The surface in question belongs to a glutaredoxin from Gammaproteobacteria. It combines helices and loops, with a patch of aromatic and other nonpolar side chains flanked by charged ones.

The target sequence is: MPKVIIYSKAHCPYCDMAKEFFTEKNISFEEIRIDLDADKRDEMLRLSNNRRTVPQIFINGQSIGGYDDLIALSKSGKLNELLQ

The starting binder, an antibody Fv, is: VH: EVQLVESGGGLVQPGGSLRLSCEASEIDLELFLMNWVRQAPGKGLEWVSIIQSNGKTNYADSVKGRFTISRDNSKNTMYLQMNSLRAEDTAVYYCARAQGDGALKFWGQGTLVTVSS VL: QSVLTQPPSVSAAPGQKVTISCSGSSSISDSAGFSWYQQLPGTAPKLLIYDNDERPSGIPDRFSGSKSGTSATLGITGLQTGDEADYYCGTADDSGTVIVFGGGTKLTVL

Co-folded model of the target and the binder:
């Protein structure tokens, strides 16, 4: 199962960049639109420990944070470990 | 703490050129959407240009073809090359970092560009 | 012909409430997220509200935002003399890479 979940909204350039990141690596993800479902916004806040910005990225249930955190993990090489 | 520091402003004659710099601390500029926003004396905010993490750029129509935004990742610095300057380009120029939804969360203190004969 | 239109000024007494409107033209997407910026005299703008109604850390809850269609409203309660500033609404185009600001509203606390 792909274990990547991205919480997003419309008109969110960092959300688009996060999705492009996984797409370019041929990694599937589930997108959860918090602008379309208020319950999903509450879910994001709870699971991310009250982080209010999108995107919020989860890999195998672990909160990664936003786009900047994703890229930092990629540059350090730790992202590959999380994806296994 | 995140800090953005602009420099390179000054007095220049119409038709002249200047290069503005925005140096960042505590963040890697290459990870973010970085913007230039200007404010003419006594006037409102006007968006000028954006550079994305992948290097794609966009410009306000008023500066397109005259201004070039760029980034040097090794120096963690963003630039605005301003050519063919006009009196209406006189403004304080801010660099600003967008947060996840595009809103401009972090701003420098600005650098003044005066275009005058 | 501004894409975002704000009143040029508003005023209210200390302790009162004020609202500042930001009316979007028909070119503004119904799903656009609005931001609000405070600019105190002689300083850089500061983000007060993003995504219509969210406050960044450190912004007191007496600042609030709302959206109706293509228009946004900033509310400020418990006005203080330190709130005298220019206030700008902002939004992005459909691509998220072109930013538009309103013309600004000068708040005077009398």
């Amino acid at each position: 199962m792909p274990k990547v979940i991205i919480y997003s909204k419309a008109h969110c350039p960092y959300c688009d960049m996060a999705k492009e990141f996984f797409t370019e690596k041929n990694i599937s993800f589930e997108e959860i639109r918090i602008d379309l479902d208020a319950d999903k916004r509450d879910e994001m806040l709870r699971l991310s420990n009250n982080r209010r910005t999108v995107p919020q990225i989860f890999i195998n249930g672990q909160s990664i944070g936003g786009y900047d955190d994703l890229i930092a993990l990629s540059k350090s090489g730790k992202l590959n470990e999380l994806l296994q | 703490e995140v800090q953005l520091v602009e420099s390179g402003g000054g007095l220049v004659q119409p038709g002249g050129s200047l290069r503005l710099s925005c140096e960042a601390s505590e963040i890697d500029l290459e990870l973010f959407l970085m913007n230039w926003v200007r404010q003419a004396p006594g006037k409102g905010l006007e968006w000028v240009s954006i550079i994305q993490s992948n290097g794609k750029t966009n410009y306000a129509d008023s500066v397109k073809g005259r201004f070039t935004i760029s980034r040097d990742n090794s120096k963690n610095t963003m630039y605005l090359q301003m050519n063919s300057l006009r009196a209406e380009d006189t403004a304080v120029y801010y660099c600003a970092r967008a947060q996840g939804d595009g809103a401009l969360k972090f701003w420098g203190q600005g650098t003044l560009v005066t275009v005058s004969s | 012909q501004s894409v975002l239109t704000q009143p040029p000024s508003v005023s209210a007494a200390p302790g009162q409430k004020v609202t500042i409107s930001c009316s979007g033209s028909s070119s503004i997407s119904d799903s656009a997220g609005f931001s609000w910026y405070q600019q105190l005299p002689g300083t850089a703008p500061k983000l007060l509200i993003y995504d219509n109604d969210e406050r960044p850390s450190g912004i007191p809850d007496r600042f609030s935002g709302s959206k109706s269609g293509t228009s946004a409203t900033l509310g400020i309660t418990g006005l203080q003399t330190g709130d005298e500033a220019d206030y700008y609404c902002g939004t992005a185009d459909d691509s998220g890479t072109v930013i538009v600001f309103g013309g600004g509203t000068k708040l005077t606390v009398l």

The helices contribute target P13, Y14, M17, Y67, D68, D69, I71 and K75, and the loops add K9, H11, C12, N50, R52, T53, V54 and G66. Binder residues are marked heavy-chain or light-chain, with sequential numbering along each chain. Every structure and change in binding here is computed, not measured. Each candidate is built on the best design so far and compared with it, beginning with a binder that has no reliable pose.

Problem: Is predicted binding gained or reduced with heavy-chain F32->T, heavy-chain D101->G and light-chain S29->L?

Solution: Reduced. The mutations remove an aromatic ring from CDR-H1 and a charge from CDR-H3, and add a nonpolar group to CDR-L1. Neither design docks convincingly, so contacts cannot explain the decline.

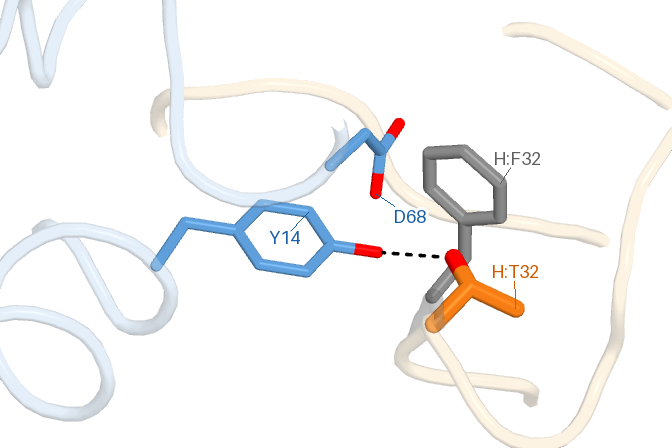
Heavy-chain F32->T near target Y14 and D68, with the old side chain gray, the new one orange and target residues blue. Here and below, any dashes link polar atoms that lie close in one sampled model; the text follows the consensus of the predictions, so the two can differ.

Problem: How is modelled binding affected by light-chain E54->D?

Solution: It isn't, really. The shorter acid in CDR-L2 rests against target R52, but it offers the same charge as before, and the starting design stays.

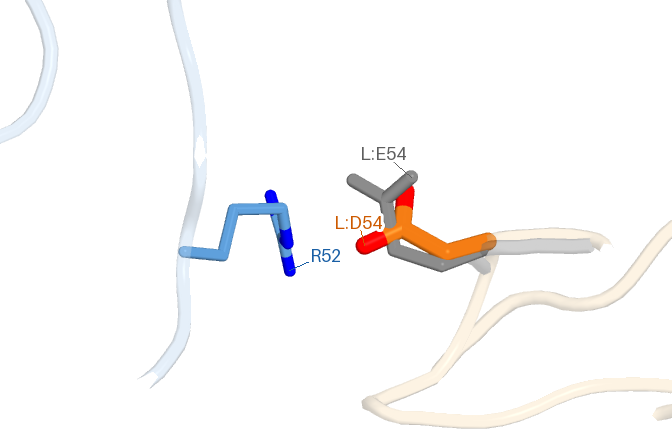
Light-chain E54->D beside target R52, with the old binder laid onto the new pose.

Problem: How does light-chain D93->E compare with the best design so far in predicted affinity?

Solution: It matches it closely. Lengthening this CDR-L3 acid leaves the pose unresolved, and the mutation is set aside.

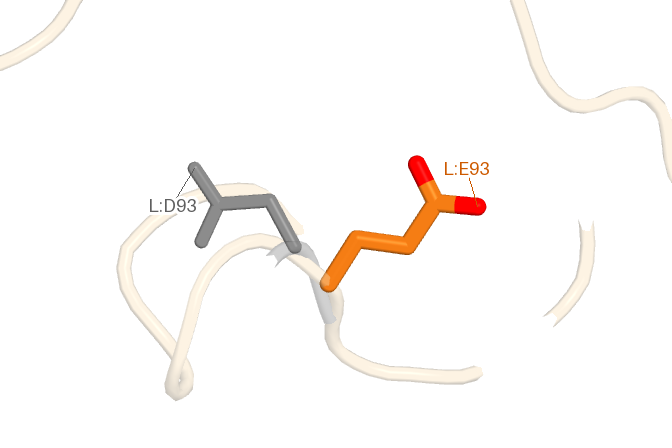
Light-chain D93->E, with no target residue close enough to draw.

Problem: How do heavy-chain G100->S and light-chain S31->D look for predicted binding?

Solution: Promising: it improves, and both are kept. A pose emerges in which the CDR-H3 serine brushes target Y14, V54, G66, Y67 and D68, while the CDR-L1 aspartate makes no lasting contact. Replacing glycine may steady the loop, though the two mutations are not tested separately.

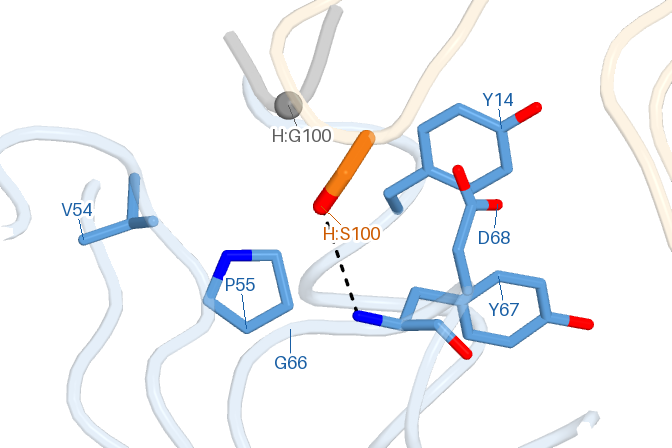
Heavy-chain G100->S among target Y14, V54, G66, Y67 and D68.

Problem: Is computed binding gained or reduced with heavy-chain L33->Y?

Solution: Greatly reduced. The CDR-H1 leucine nestles against target P13, Y14 and M17 and makes a backbone hydrogen bond to Y14. With tyrosine, no dependable pose remains, suggesting that a large ring with a hydroxyl does not fit this nonpolar spot.

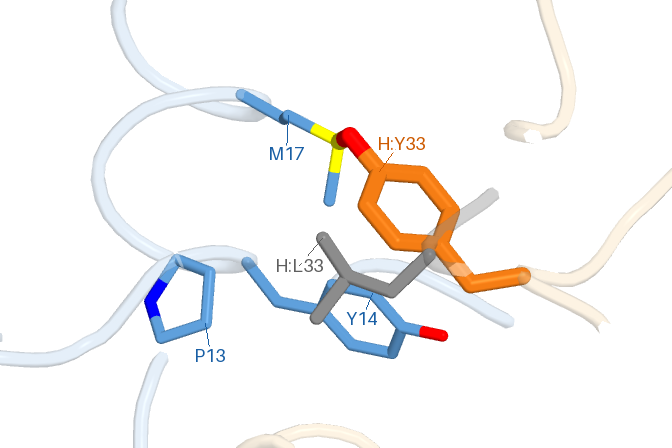
Heavy-chain L33->Y by target P13, Y14 and M17.

Problem: How is predicted binding affected by heavy-chain A98->L?

Solution: Positively, and the leucine is carried forward. This CDR-H3 position keeps its backbone hydrogen bond to target Y14, and heavy-chain S100 now packs against that tyrosine. The larger side chain probably helps indirectly, by settling the loop.

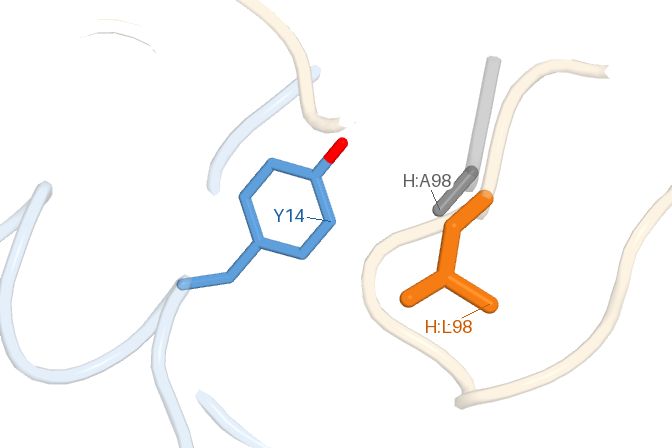
Heavy-chain A98->L next to target Y14.

Problem: How does a candidate with heavy-chain F32->L, R97->K and S100->Y compare in expected affinity?

Solution: It falls far short, and its placement becomes uncertain. Beforehand, heavy-chain F32 lies against target Y14, Y67 and D68, heavy-chain R97 forms a salt bridge with D68, and heavy-chain S100 touches Y14. Losing the ring, changing the positive group's reach or crowding the serine's space could each be responsible.

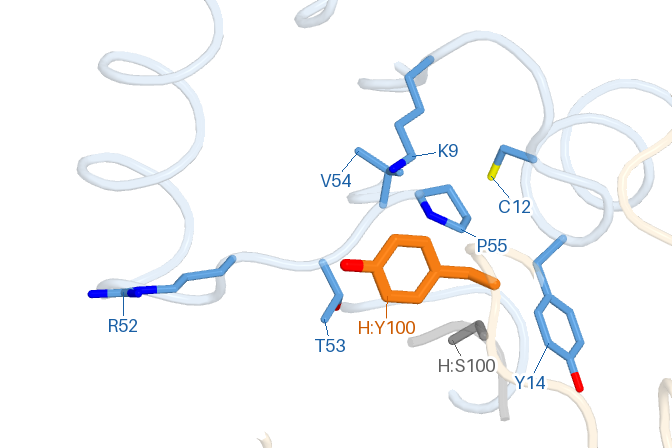
Heavy-chain S100->Y near target C12, Y14, T53 and V54.

Problem: How do heavy-chain L33->R and L98->M look for modelled binding?

Solution: Very poor; it deteriorates sharply and the pose is no longer trustworthy. Both leucines hydrogen-bond to target Y14 through the backbone. Arginine brings a charge to the nonpolar patch at P13, Y14 and M17, a plausible cause, although the flexible methionine may contribute.

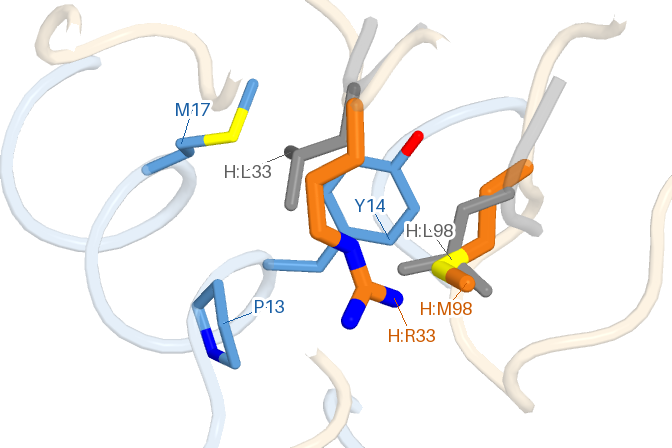
Heavy-chain L33->R and L98->M around target P13, Y14 and M17.

Problem: Is predicted binding gained or reduced with heavy-chain L31->I and R97->G?

Solution: Reduced. Isoleucine contacts target Y67, D68 and I71 but lacks the leucine's backbone hydrogen bond to Y67, and glycine gives up the salt bridge to D68. The binder shifts, and the light chain picks up target K9 and H11. That apparently cannot offset the losses, which also include the heavy-chain D28 salt bridge to K75 and packing on Y14 and Y67.

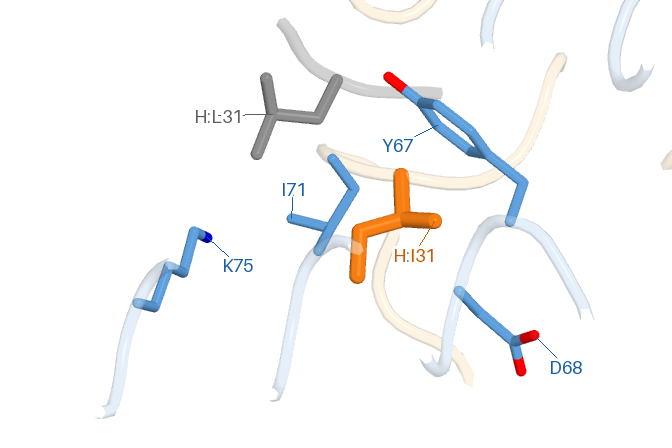
Heavy-chain L31->I beside target Y67, D68, I71 and K75.

Problem: How is computed binding affected by heavy-chain L33->V, heavy-chain Q99->M and light-chain D51->T?

Solution: Negatively. Valine keeps the contacts with target Y14 and M17 but no longer reaches P13, and methionine only grazes Y14, as glutamine does. Light-chain position 51 and heavy-chain D101 both let go of target T53. Thinner packing at both places may explain the drop.

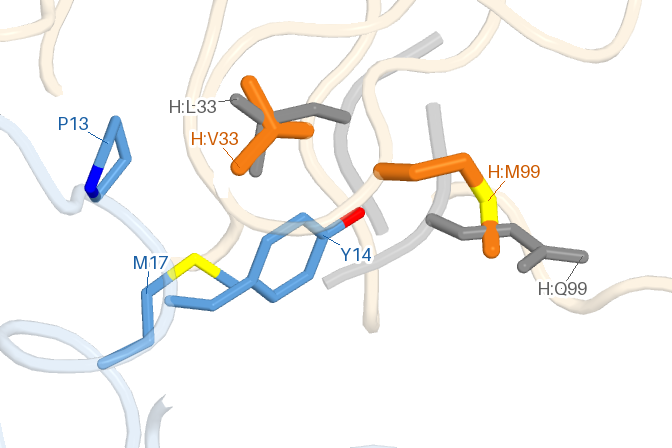
Heavy-chain L33->V and Q99->M near target P13, Y14 and M17.

Problem: With heavy-chain L98 now in place, how does heavy-chain L33->Y compare in predicted affinity?

Solution: It falls well below the best design so far. The leucine's fit against target P13, Y14 and M17 again gives way to an uncertain pose, so the altered CDR-H3 seems to make no room for the ring.

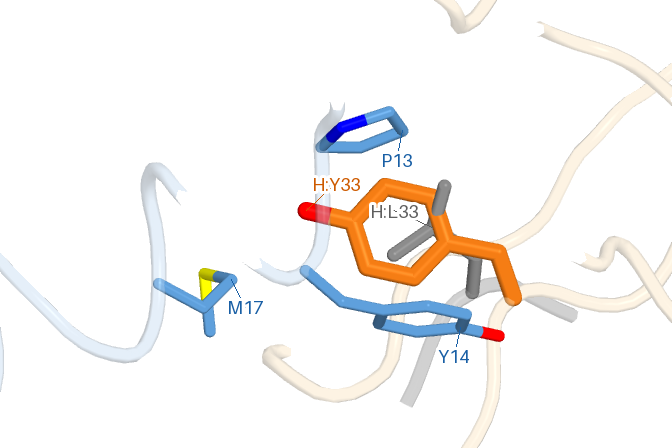
Heavy-chain L33->Y facing target P13, Y14 and M17.

Problem: How do heavy-chain F32->M and light-chain D51->L look for expected binding?

Solution: Poor; it weakens. Phenylalanine presses on target Y14, Y67 and D68, whereas methionine merely skims Y14, M17 and D68. The light-chain leucine keeps contact with T53 and adds a backbone hydrogen bond to R52. The missing ring is the likelier cause, since a flat face suits neighbouring tyrosines.

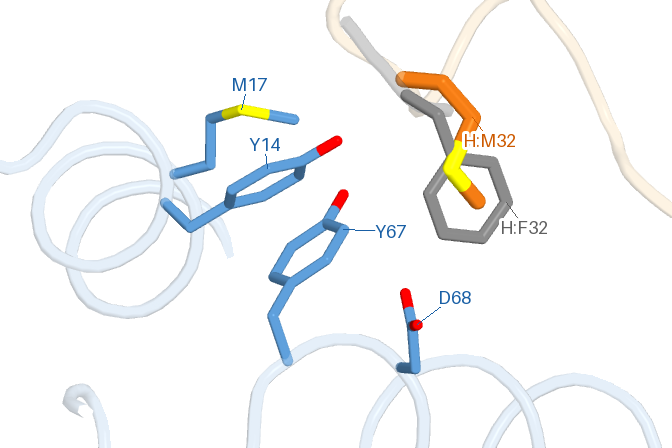
Heavy-chain F32->M among target Y14, M17, Y67 and D68.

Problem: Is modelled binding gained or reduced with heavy-chain L33->I?

Solution: Reduced. Isoleucine preserves the packing on target P13, Y14 and M17 and the backbone hydrogen bond, but neighbouring heavy-chain F32 loses its contact with Y14. Branching nearer the backbone may nudge the loop, so shape seems to matter here as well as size.

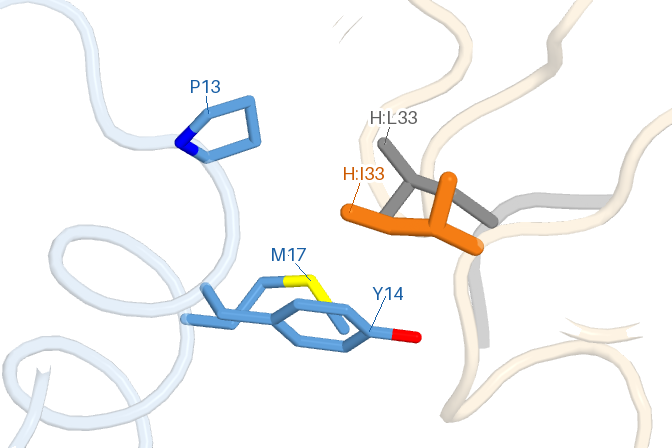
Heavy-chain L33->I against target P13, Y14 and M17.

Problem: How is predicted binding affected by heavy-chain L31->F and light-chain D53->S?

Solution: Negatively. Phenylalanine retains the backbone hydrogen bond to target Y67 and adds packing on I71, but serine forfeits a salt bridge with R52. Contacts with target T53 and R52 also rearrange, with light-chain Y50 and E54 moving in. The lost charge pair may outweigh the added packing.

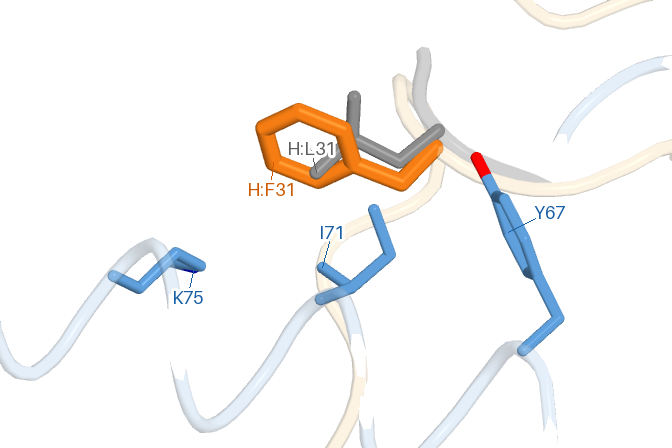
Heavy-chain L31->F near target Y67, I71 and K75.

Problem: How does a candidate with heavy-chain S53->M, light-chain Y50->N and light-chain T97->F compare in computed affinity?

Solution: It falls short. The CDR-H2 methionine extends serine's contact with target M17 to P13 and Y14, and the CDR-L3 phenylalanine firms up a faint touch on P13. Light-chain framework position 50 holds no steady contact either way. Heavy-chain D28 loses its salt bridge to K75, but new polar contacts form with K75 and R51, so the contacts do not clearly explain the decline.

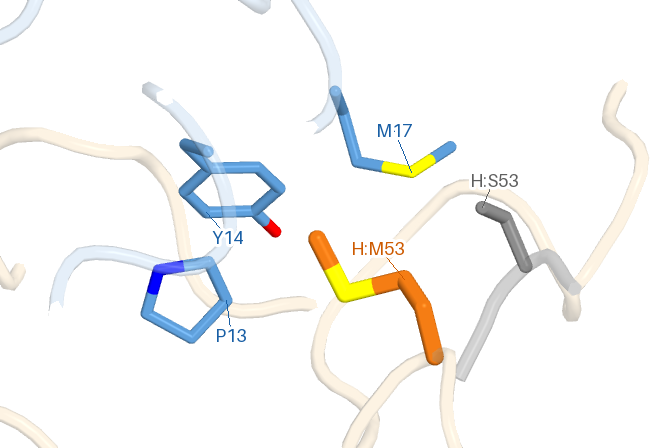
Heavy-chain S53->M by target P13, Y14 and M17.

Problem: How do heavy-chain Q99->A and D101->E look for predicted binding?

Solution: Promising: it improves, and both are retained. Alanine, like glutamine, hardly touches the target. The longer glutamate keeps contact with target T53 and reaches R51 for a salt bridge, despite lying near the like charges of D68 and D69. Heavy-chain L98 now packs on Y14, and heavy-chain S100 gains packing on Y67 and a backbone hydrogen bond to D68, suggesting a better-seated CDR-H3.

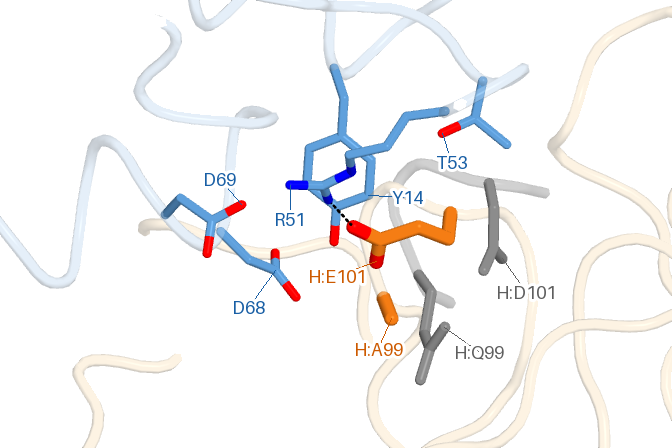
Heavy-chain Q99->A and D101->E with target Y14, R51, T53, D68 and D69.

Problem: Is expected binding gained or reduced with heavy-chain E30->S, light-chain A92->G and light-chain I99->Y?

Solution: Gained, and all three are kept. None of these positions steadily touches the target before or after, so the effect is presumably indirect. In CDR-L3, light-chain D94 gains a salt bridge with target K9, and light-chain S95 a hydrogen bond to the backbone of H11. These may outweigh the loss of some CDR-H3 packing and of the light-chain E54 salt bridge to R52.

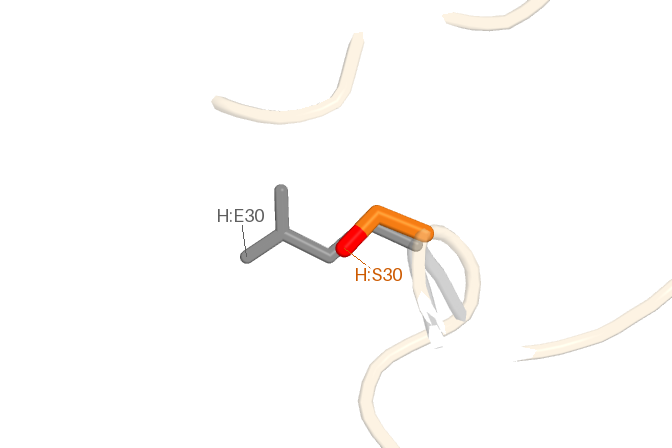
Heavy-chain E30->S, with no target residue within drawing range.

Problem: How is modelled binding affected by heavy-chain L31->I, A99->Y and S100->M?

Solution: Very negatively, with no reliable pose left. The original leucine makes a backbone hydrogen bond to target Y67, the alanine sits just off Y14 and D68, and the serine tucks against Y14 and Y67 while hydrogen-bonding to D68. Two bulky replacements probably crowd this space, though the isoleucine may share the blame.

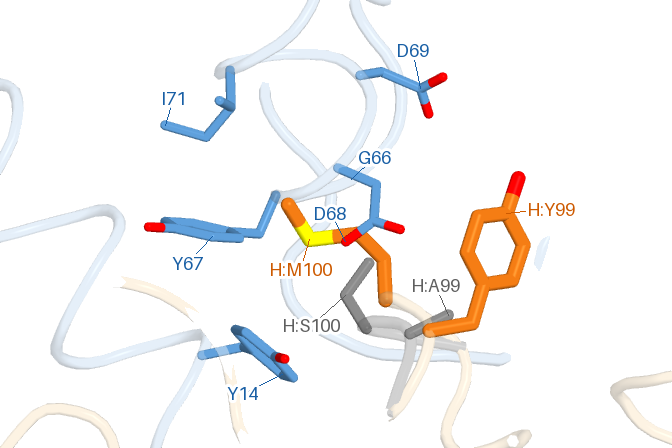
Heavy-chain A99->Y and S100->M, laid onto the earlier design's pose, near target Y14, Y67, D68 and D69.

The best design overall carries heavy-chain E30->S, A98->L, Q99->A, G100->S and D101->E, with light-chain S31->D, A92->G and I99->Y. It has a confidently modelled interface and is predicted to bind far better than the start.

Its sequence is: VH: EVQLVESGGGLVQPGGSLRLSCEASEIDLSLFLMNWVRQAPGKGLEWVSIIQSNGKTNYADSVKGRFTISRDNSKNTMYLQMNSLRAEDTAVYYCARLASEGALKFWGQGTLVTVSS VL: QSVLTQPPSVSAAPGQKVTISCSGSSSISDDAGFSWYQQLPGTAPKLLIYDNDERPSGIPDRFSGSKSGTSATLGITGLQTGDEADYYCGTGDDSGTVYVFGGGTKLTVL

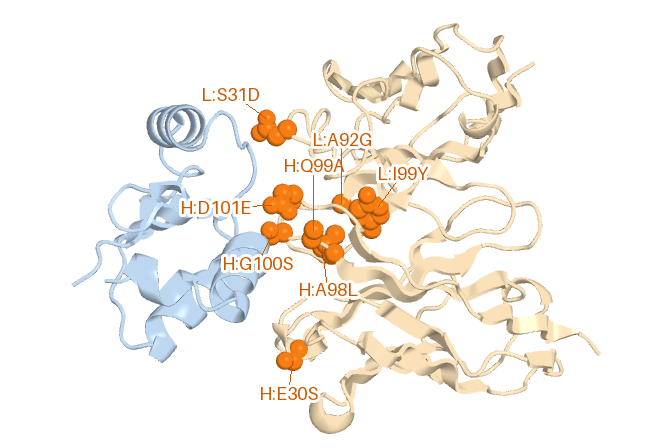
The final complex, with the target pale blue, the binder pale orange and side chains that differ from the start as orange spheres.

The predictions favor a binder centred on target Y14, with CDR-H1 and CDR-H3 carrying the interface. They prefer leucine at heavy-chain 33, against P13, Y14 and M17, and leucine over alanine at heavy-chain 98. Candidates that change several residues at once also point, less firmly, to an aromatic ring at heavy-chain 32 against Y14 and Y67, arginine at heavy-chain 97 for D68, and small side chains at heavy-chain 99 and 100, with serine at 100 hydrogen-bonding to D68. Heavy-chain L31 adds a backbone hydrogen bond to Y67. At the rim, the models favor acids facing the target's positive charges, as light-chain D51 does with R52 and light-chain D94 with K9.

The predictions discourage bulk, charge or branching near the backbone at heavy-chain 33, large residues at heavy-chain 100, and giving up salt bridges for extra nonpolar contact.